The target is a PIN domain-containing protein from Cyanophyceae: MIGLDTNVLVRYLTRDDEEQWRIVNDLISEATEAGETCFINNIVLCELIWVLRSRYKVSRSDLIDTLERLLRVSTFIFEDKLAVQRAVLQMKQGNADFSDYLIVELNQQQECTETVTFDAKLRGLEQIRSLS

The starting binder is an antibody Fv: VH: QVQLVQSGAEVKKPGSSVKVSCKASGGTLNGYVVSWVRQAPGQGLEYLGYIATSFDKARYNQKFKGRVTITADKSTSTAYMELSSLRSEDTAVYYCARSGREEGGENPMGYWGQGTMVTVSS VL: DVVMTQSPLSLPVTLGQPASISCRSSQSLLNSLGYQLLYWFQQRPGQSPRRLIYKASNRASGVPDRFSGSGSGTDFTLKISRVEAEDVGVYYCMQNLEFPDTFGQGTKLEIK

Modelled complex:
């Protein structure tokens, strides 16, 4: 199992640098052929989505599509696939960022009675206490 | 704008080797992918392989593995393709092509050299 | 290797009329990110190839807007809305999803 860093995923997803894309693509293909998986942690996913939005100006709908496509890659193993899937569903229903929804999902998995926030965009979610 | 200038036409005997050069003018090969493609007379395009110049890493079409070598010299911004154990069926025009950047990213084979005719005859 | 199949292989057209070239791949060219890794090239008589279309539908810089690409998965089309004399040549589709990159057989466009 090999771990993927954010910049590796950015090159793989955007293919904005052909050299680096070919290096990354060969790495992933070789891992797949060897029966290895590629691991993606929660920090990498949050950073990836922020980079795609802020630097590449990817729209909210395209960010959702990207996350859903990543979740379908059979060789990719996620730190918490179910939490990511639930966060993506919340992105479709509300206006908060992916990382905000993922924080809420991860806190619920730790049996937090609620997540406390100033963010009005999270208002109305299960087990949220809005301070605003 | 970058222009790719290739070495001149060559006439070779069967069993020998040829080395074709591809030099960037008005730009650079450094940080780009350079691909090599050939075209036999009256035929279509056939891919030989590429080099990622920053990483000095080449990959070859298995059809030509063992006979083709692709290299780059970063100091002169020149790529090379060498084909060994030449046969009459290797008679073709050989092209280099560098990746190009468009809005939103880099895409393959954006700039092409003028081609180098290699004729293999006894 | 991914097999690329073009049709027709010969395309005589009347000046000013539309032209359409088909390209079919032996497997889907959709990558995990939703890009269609299909490219179109034009080779005029006696010249090097020139990239026309990247990622199935995007015109390369300097390519006239009468050229358009479309399609997805395994089926792709290059269209010329009004053929001009300078459009004579051979057109190739190419994929780079799976190494090695592979080309279609070419479609020779001629003015009749």
């Amino acid at each position: 199992m090999i771990g993927l860093d954010t910049n590796v995923l950015v090159r793989y997803l955007t293919r904005d640098d052909e050299e680096q894309w070919r290096i990354v693509n060969d790495l992933i293909s070789e891992a797949t052929e060897a029966g290895e998986t590629c691991f993606i942690n929660n920090i990498v996913l949050c950073e990836l989505i922020w980079v795609l939005r802020s630097r590449y100006k990817v729209s909210r709908s395209d960010l959702i599509d990207t996350l859903e496509r990543l979740l379908r890659v059979s060789t990719f193993i996620f730190e918490d696939k179910l939490a990511v899937q639930r966060a993506v569903l919340q992105m479709k229903q509300g206006n908060a960022d992916f990382s905000d929804y993922l924080i809420v999902e991860l806190n619920q998995q730790q049996e937090c009675t609620e997540t406390v926030t100033f963010d009005a965009k999270l208002r109305g979610l299960e087990q949220i206490r809005s301070l605003s | 704008q970058v222009q790719l200038v290739q070495s001149g036409a060559e006439v070779k005997k069967p069993g020998s080797s040829v080395k074709v050069s591809c030099k960037a003018s008005g730009g650079t090969l450094n940080g780009y992918v350079v691909s090599w493609v050939r075209q036999a007379p009256g035929q279509g395009l056939e891919y030989l392989g590429y080099i990622a110049t920053s990483f000095d890493k080449a990959r070859y079409n298995q059809k030509f593995k063992g006979r083709v070598t692709i290299t780059a010299d970063k100091s002169t911004s020149t790529a090379y393709m060498e084909l060994s154990s030449l046969r009459s069926e290797d008679t073709a025009v050989y092209y280099c092509a560098r990746s190009g950047r468009e809005e939103g990213g880099e895409n393959p084979m954006g700039y092409w050299g003028q081609g180098t005719m290699v004729t293999v005859s006894s | 290797d991914v097999v690329m199949t073009q049709s027709p292989l010969s395309l005589p057209v009347t000046l000013g009329q539309p032209a359409s070239i088909s390209c079919r791949s032996s497997q889907s060219l959709l990558n995990s990110l939703g890009y269609q890794l299909l490219y179109w090239f034009q080779q005029r008589p006696g010249q090097s190839p020139r990239r026309l279309i990247y990622k199935a539908s995007n015109r390369a810089s300097g390519v006239p807007d009468r050229f358009s690409g479309s399609g997805s998965g395994t089926d792709f089309t290059l269209k010329i809305s009004r053929v001009e004399a300078e459009d004579v040549g051979v057109y190739y589709c190419m994929q780079n999803l799976e190494f090695p990159d592979t080309f279609g057989q070419g479609t020779k466009l001629e003015i009749k």

The site centers on target residues Tyr12 to Glu30, a mostly helical stretch broken by a loop at Arg15, Asp16 and Asp17. Leu52, Val58, Thr66, Arg69, Leu70 and Val73 complete it.

Binder residues are marked VH or VL, and unmarked residues belong to the target. Numbering runs sequentially along each chain, without an antibody scheme. All the structures are modeled, so read every effect on binding as a prediction rather than a measurement.

## VH 106 and VL 101

Problem: Should VH Glu106 to Tyr and VL Asp101 to Tyr go into the affinity-maturation round?

Solution: No; the pair is predicted to undermine binding. Each mutation trades an acid for an aromatic ring, one in CDR-H3 and one in CDR-L3. Neither the start nor this mutant can be placed reliably on the target, so contacts cannot explain the result. We keep the start.

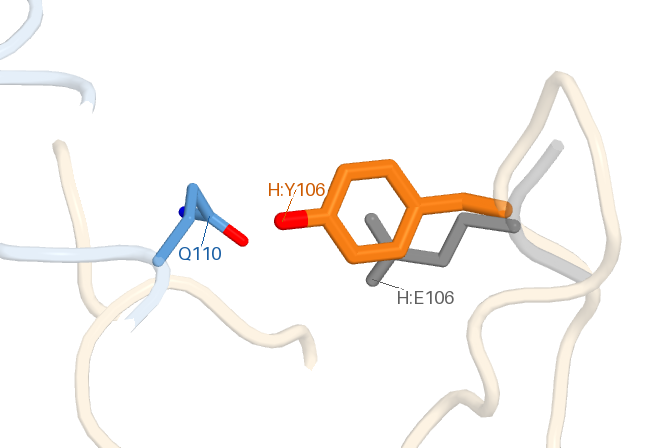
VH Glu106 to Tyr is shown with target Gln110, the old binder laid onto the new pose, with the old side chain gray, the new one orange and the target blue. Throughout, dashed lines are the polar contacts of just the one model drawn; a bond that most other predictions lack is treated as absent in the text.

## VL 31

Problem: Does VL Asn31 to Tyr reduce how well the binder holds onto the target?

Solution: No, the predicted hold becomes far firmer. The binder now takes a well-defined position, with this CDR-L1 tyrosine lying against Trp21 and hydrogen bonding to both Trp21 and the backbone of Tyr12. A larger side chain plausibly fills space that asparagine cannot. This mutant becomes the best design so far.

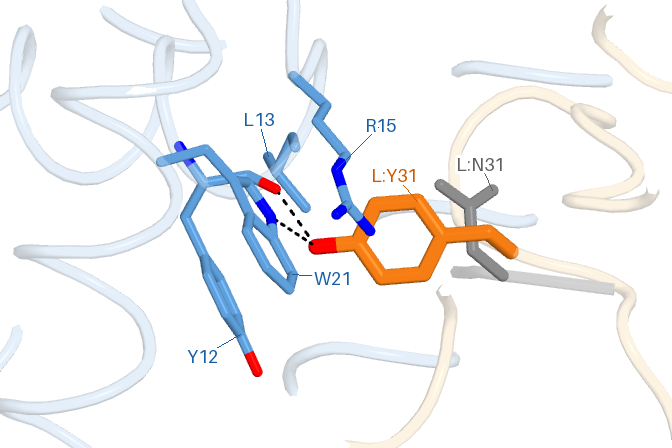
VL Asn31 to Tyr is shown with target Tyr12, Leu13, Arg15 and Trp21, the old binder laid onto the new pose.

## VL 30 and VL 97

Problem: How would you rate VL Leu30 to Ile together with VL Leu97 to Asp?

Solution: Very harmful, by prediction, so both leucines stay. VL 30 only grazes Arg69 before and after. In CDR-L3, VL Leu97 brushes Arg15 and Trp21, while the aspartate brushes Arg15 alone. Such faint contacts do not explain so large a loss, though a charge that forms no salt bridge may be costly here.

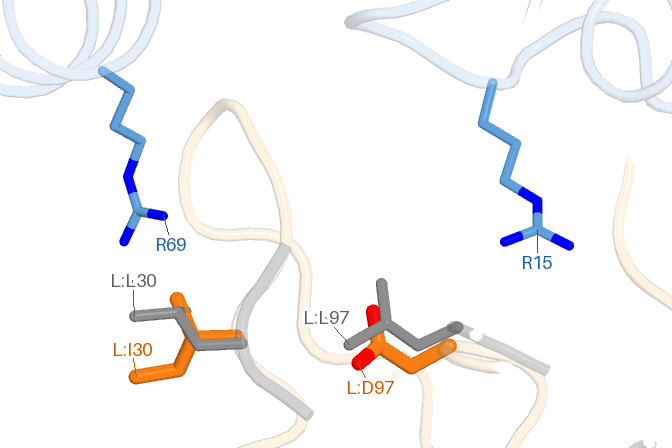
VL Leu97 to Asp and VL Leu30 to Ile are shown with target Arg15 and Arg69.

## VH 55 and VL 96

Problem: Would VH Phe55 to Asn and VL Asn96 to Tyr hurt how this binder sticks?

Solution: Yes, they are predicted to hurt, and we drop them. In CDR-H2, VH Phe55 rests against Glu19, Gln20 and Ile23, whereas asparagine scarcely reaches Ile23. VL Tyr96 keeps the contacts with Arg15 and adds hydrogen bonds to Glu18 and Arg22. Elsewhere, VH Arg59 loses its salt bridge to Asp26, and VL Tyr31 its packing against Trp21. Either the lost ring or the added bulk could be responsible.

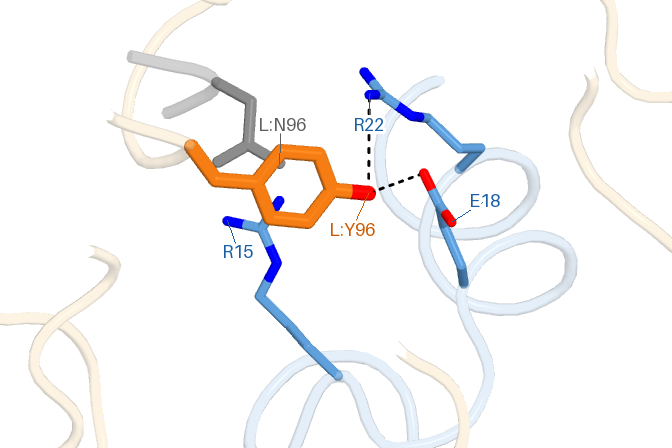
VL Asn96 to Tyr is shown with target Arg15, Glu18 and Arg22.

## VH 106 and VL 35

Problem: Should VH Glu106 to Ser and VL Tyr35 to Phe be carried forward?

Solution: Optional; predicted binding is about the same, and we leave them out. VH Glu106 contacts Glu18 but sits near the like charge of Asp17. Serine removes that repulsion and bonds backbone to backbone with Asp16, yet gives up Glu18, perhaps an even trade. Either ring at VL 35 lies against Thr14.

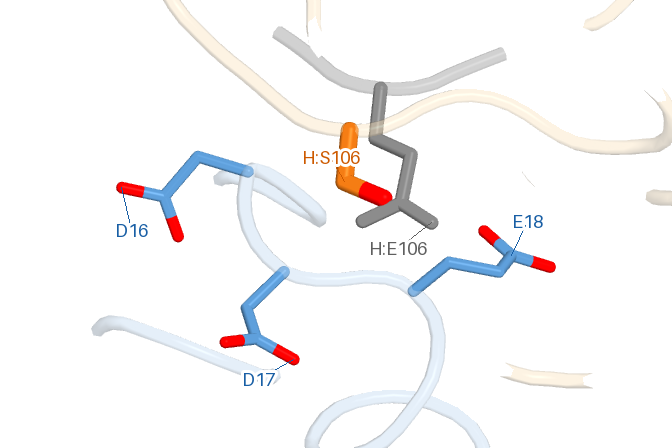
VH Glu106 to Ser is shown with target Asp16, Asp17 and Glu18.

## VL 31 and VL 101

Problem: Do VL Tyr31 to Phe and VL Asp101 to Glu loosen the binder's hold?

Solution: No, the modeled hold is essentially unaffected. Phenylalanine loses the tyrosine's hydrogen bonds but nestles against Leu13, Arg15 and Trp21, suggesting that the hydroxyl is dispensable. Glutamate at VL 101 preserves the aspartate's salt bridge to Arg22. Neither mutation is kept.

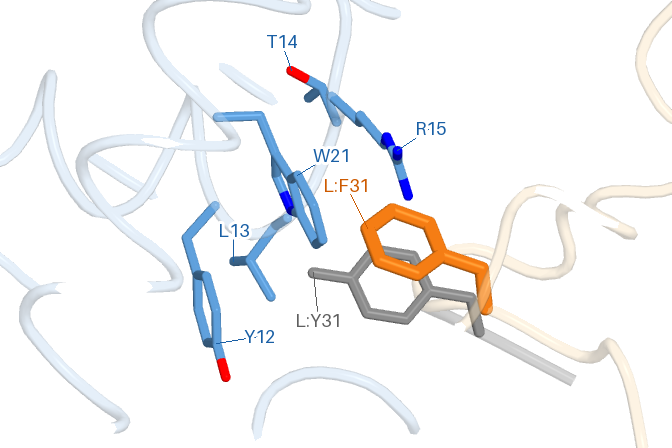
VL Tyr31 to Phe is shown with target Tyr12, Leu13, Thr14, Arg15 and Trp21.

## VH 53 and VH 55

Problem: How do VH Thr53 to Val and VH Phe55 to Tyr rate as modifications?

Solution: Beneficial, the prediction says, and both join the best design so far. VH Tyr55 retains the ring's packing against Glu19, Gln20 and Ile23 and adds a hydrogen bond to Gln20. VH Val53 gives up threonine's side-chain hydrogen bond to Glu19 but keeps the backbone one. The Gln20 bond is an appealing explanation, although neither mutation is tested alone.

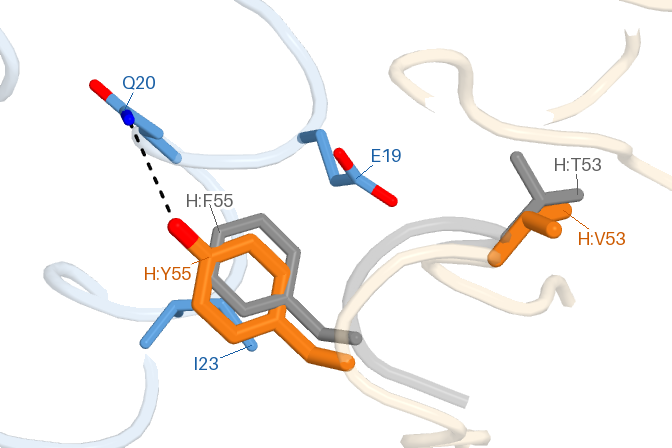
VH Phe55 to Tyr and VH Thr53 to Val are shown with target Glu19, Gln20 and Ile23.

## VL 96

Problem: Would VL Asn96 to Ser hurt how the binder sticks?

Solution: No, it is actually predicted to help, and we keep it. The backbone hydrogen bond to Arg15 survives, and asparagine's packing against that residue gives way to side-chain hydrogen bonds with Arg15 and Arg22. A small hydroxyl group seems to suit these arginines. The earlier tyrosine also reaches Arg22, but with much more bulk.

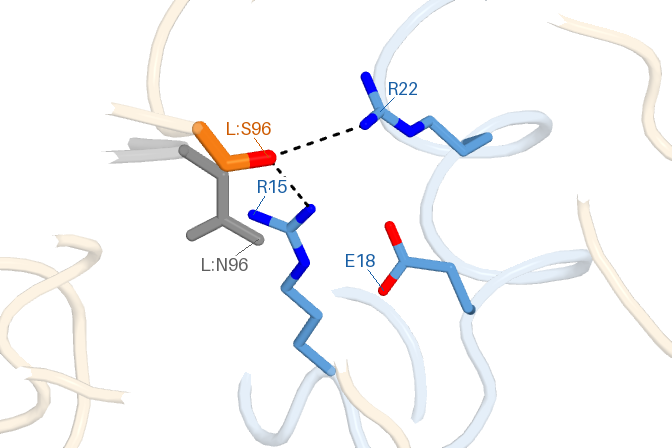
VL Asn96 to Ser is shown with target Arg15, Glu18 and Arg22.

## VH 59

Problem: Should VH Arg59 to Lys go into the maturation round?

Solution: Optional; computed binding seems unaffected. Both residues form a salt bridge from CDR-H2 to Asp26, and lysine adds some packing. The positive charge probably matters more than the group that carries it. Arginine stays.

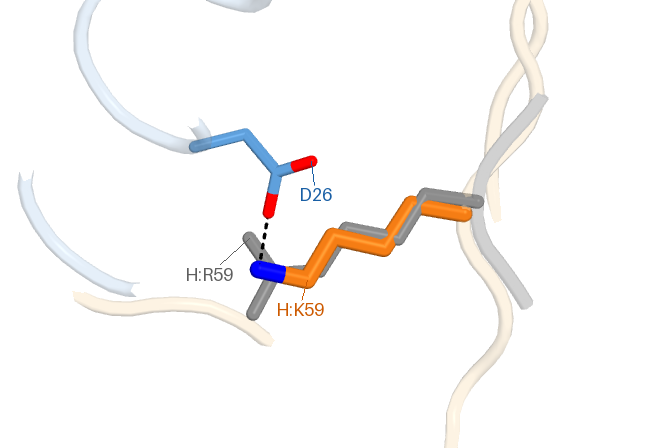
VH Arg59 to Lys is shown with target Asp26.

## VL 35

Problem: Does VL Tyr35 to Trp weaken the hold on the target?

Solution: No, the predicted hold is about the same. Tyrosine rests against Thr14, while the larger tryptophan only skims it. That packing apparently contributes little, and we keep the best design so far.

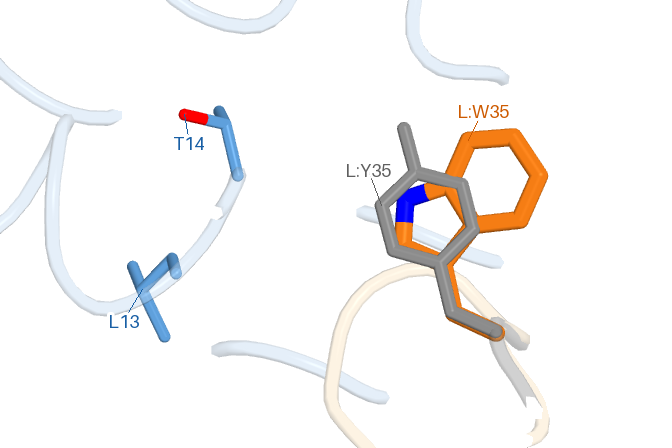
VL Tyr35 to Trp is shown with target Leu13 and Thr14.

## VH 106

Problem: How would you rate VH Glu106 to Asp?

Solution: Most likely neutral, by prediction. The shorter acid keeps the backbone bond to Asp16 and the packing against Glu18. It escapes the repulsion from Asp17 but loses a hydrogen bond to the Glu18 backbone, and these effects may cancel. Glutamate stays.

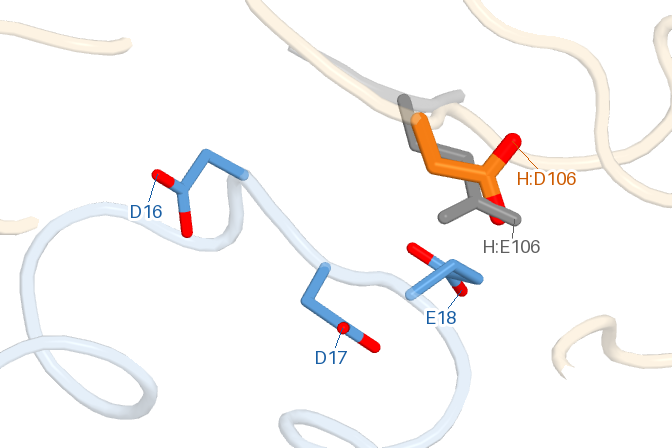
VH Glu106 to Asp is shown with target Asp16, Asp17 and Glu18.

## VH 55 and VL 101

Problem: Would VH Tyr55 to Pro and VL Asp101 to Gly hurt binding?

Solution: Yes, they are predicted to hurt badly, and both are dropped. The mutant no longer has a reliable placement on the target. It lacks both the ring that covers Glu19, Gln20 and Ile23 and the acid that pairs with Arg22. Proline and glycine may also reshape their loops, and we cannot separate these causes.

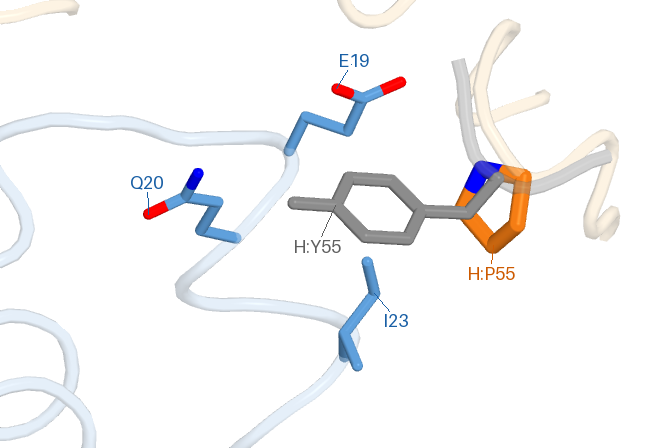
VH Tyr55 to Pro is shown with target Glu19, Gln20 and Ile23.

## VH 107 and VL 101

Problem: Should VH Asn107 to Arg and VL Asp101 to Tyr be carried forward?

Solution: No; they are expected to undermine binding severely. VH Asn107 hardly meets Glu18, and the arginine gains a hydrogen bond to the Arg15 backbone. VL Tyr101 hydrogen bonds to Arg15 and Arg22, but the salt bridge is gone. VH Tyr55 also loses its bond to Gln20, and VL Tyr31 its packing against Trp21. The new bonds apparently cannot repay those losses.

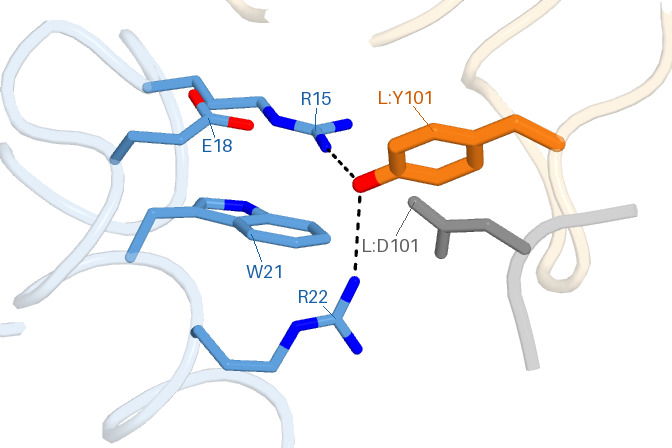
VL Asp101 to Tyr is shown with target Arg15, Glu18, Trp21 and Arg22.

## VL 31 again

Problem: Does VL Tyr31 to Met reduce the binder's hold?

Solution: No, the computed hold barely changes. Methionine loses the hydrogen bonds to Tyr12 and Trp21 and makes only light contact with Tyr12 through Arg15 and with Trp21. The contacts do not readily explain this tolerance, but occupying the space may be enough, even without a ring. Tyrosine stays.

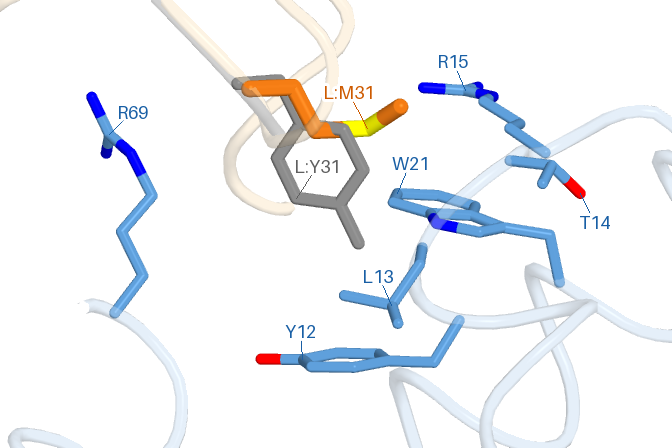
VL Tyr31 to Met is shown with target Tyr12 through Arg15, Trp21 and Arg69.

## VH 32 and VL 35

Problem: How would you rate VH Tyr32 to Trp with VL Tyr35 to Gln?

Solution: Beneficial, as modeled, and both enter the best design so far. In CDR-H1, either ring at VH 32 merely brushes Glu19. VL Gln35 replaces packing against Thr14 with hydrogen bonds to the backbone of Leu13 and Thr14. A flexible amide suits exposed backbone, which may explain the gain, though the pair must share the credit.

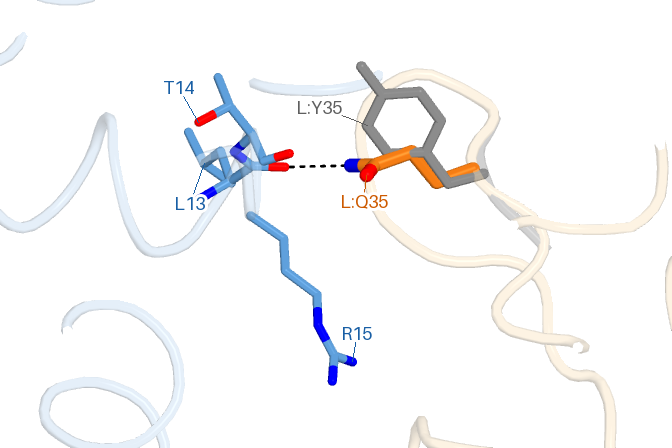
VL Tyr35 to Gln is shown with target Leu13, Thr14 and Arg15.

## VH 54 and VL 32

Problem: Would VH Ser54 to Lys and VL Ser32 to Phe hurt how the binder sticks?

Solution: No, they are predicted to help, and we keep both. VL Ser32 touches Leu13 and bonds to its backbone; phenylalanine gives up that bond and spreads across Tyr12, Leu13, Arg69 and Leu70. Its neighbor VL Leu33 gains contact with Leu13 and Leu52. VH Lys54 loses serine's side-chain bond to Glu19 but retains the backbone one. Burying nonpolar surface is a plausible cause, although neither mutation is isolated.

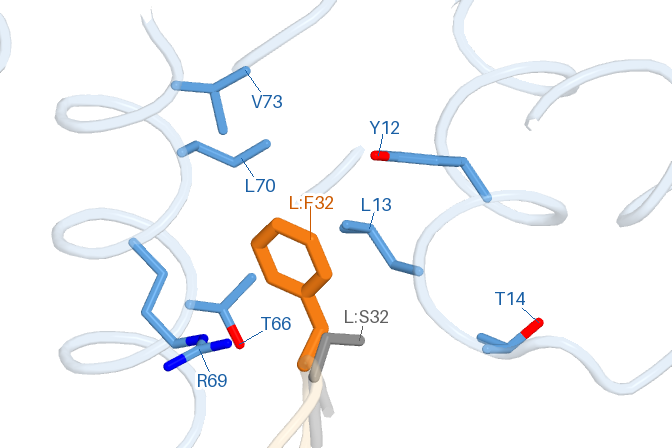
VL Ser32 to Phe is shown with target residues including Tyr12, Leu13, Arg69 and Leu70.

## VH 31 and VL 31

Problem: Should VH Gly31 to Glu and VL Tyr31 to His go into the maturation round?

Solution: Optional; predicted binding is about the same, and we take neither. VH 31 only grazes Glu19 either way. VL His31 keeps the hydrogen bonds to Tyr12 and Trp21, loses packing against Trp21, and bonds to Arg69 through its own backbone. Histidine seems an adequate substitute.

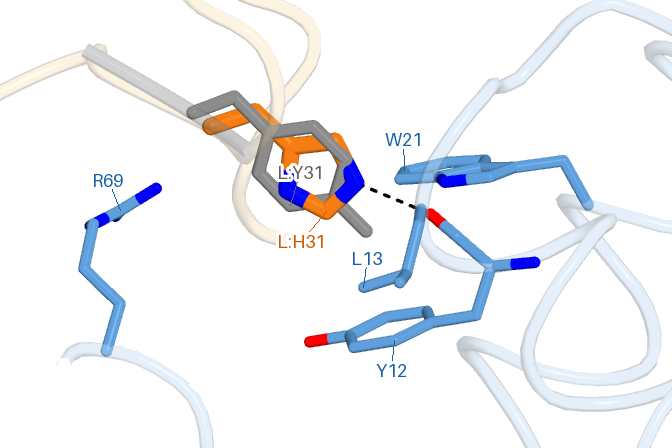
VL Tyr31 to His is shown with target Tyr12, Leu13, Trp21 and Arg69.

## What this target wants

The best design overall is: VH: QVQLVQSGAEVKKPGSSVKVSCKASGGTLNGWVVSWVRQAPGQGLEYLGYIAVKYDKARYNQKFKGRVTITADKSTSTAYMELSSLRSEDTAVYYCARSGREEGGENPMGYWGQGTMVTVSS VL: DVVMTQSPLSLPVTLGQPASISCRSSQSLLYFLGQQLLYWFQQRPGQSPRRLIYKASNRASGVPDRFSGSGSGTDFTLKISRVEAEDVGVYYCMQSLEFPDTFGQGTKLEIK

It carries Trp32, Val53, Lys54 and Tyr55 in VH, and Tyr31, Phe32, Gln35 and Ser96 in VL. Its interface is modeled with confidence, and its predicted binding ranks far above that of the start.

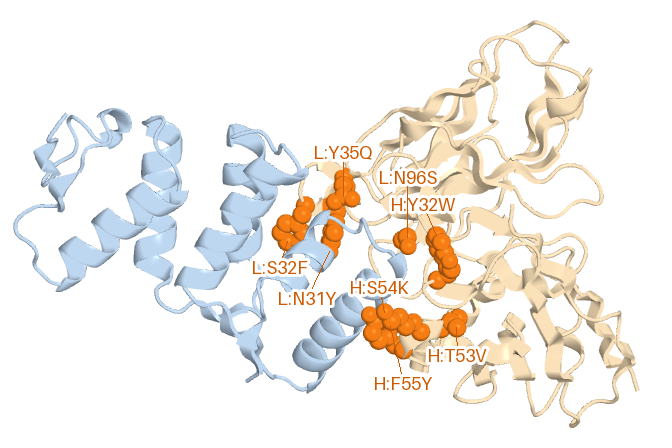
The whole final complex is shown with the target pale blue, the binder pale orange and the side chains that differ from the start as orange spheres.

In CDR-L1, the predictions favor a sizeable side chain at VL 31, beside Tyr12 and Trp21. Tyrosine far outranks asparagine, and mutants with phenylalanine, methionine or histidine do about as well as tyrosine. The favored design also covers the patch around Leu13 with nonpolar VL Phe32 and VL Leu33, and meets its backbone with VL Gln35.

In CDR-L3, they favor a small polar residue at VL 96 for Arg15 and Arg22, and an acid at VL 101 for Arg22. In CDR-H2, they favor an aromatic ring at VH 55 over Gln20 and Ile23, backbone bonds from VH 53 and VH 54 to Glu19, and a positive charge at VH 59 for Asp26. VH 106 accepts glutamate, aspartate or serine.

The predictions argue against removing the VH 55 ring or the VL 101 acid, and against tyrosine at VL 96 or aspartate at VL 97. Each of these cautions comes from paired mutations, so the cost of any one alone remains uncertain.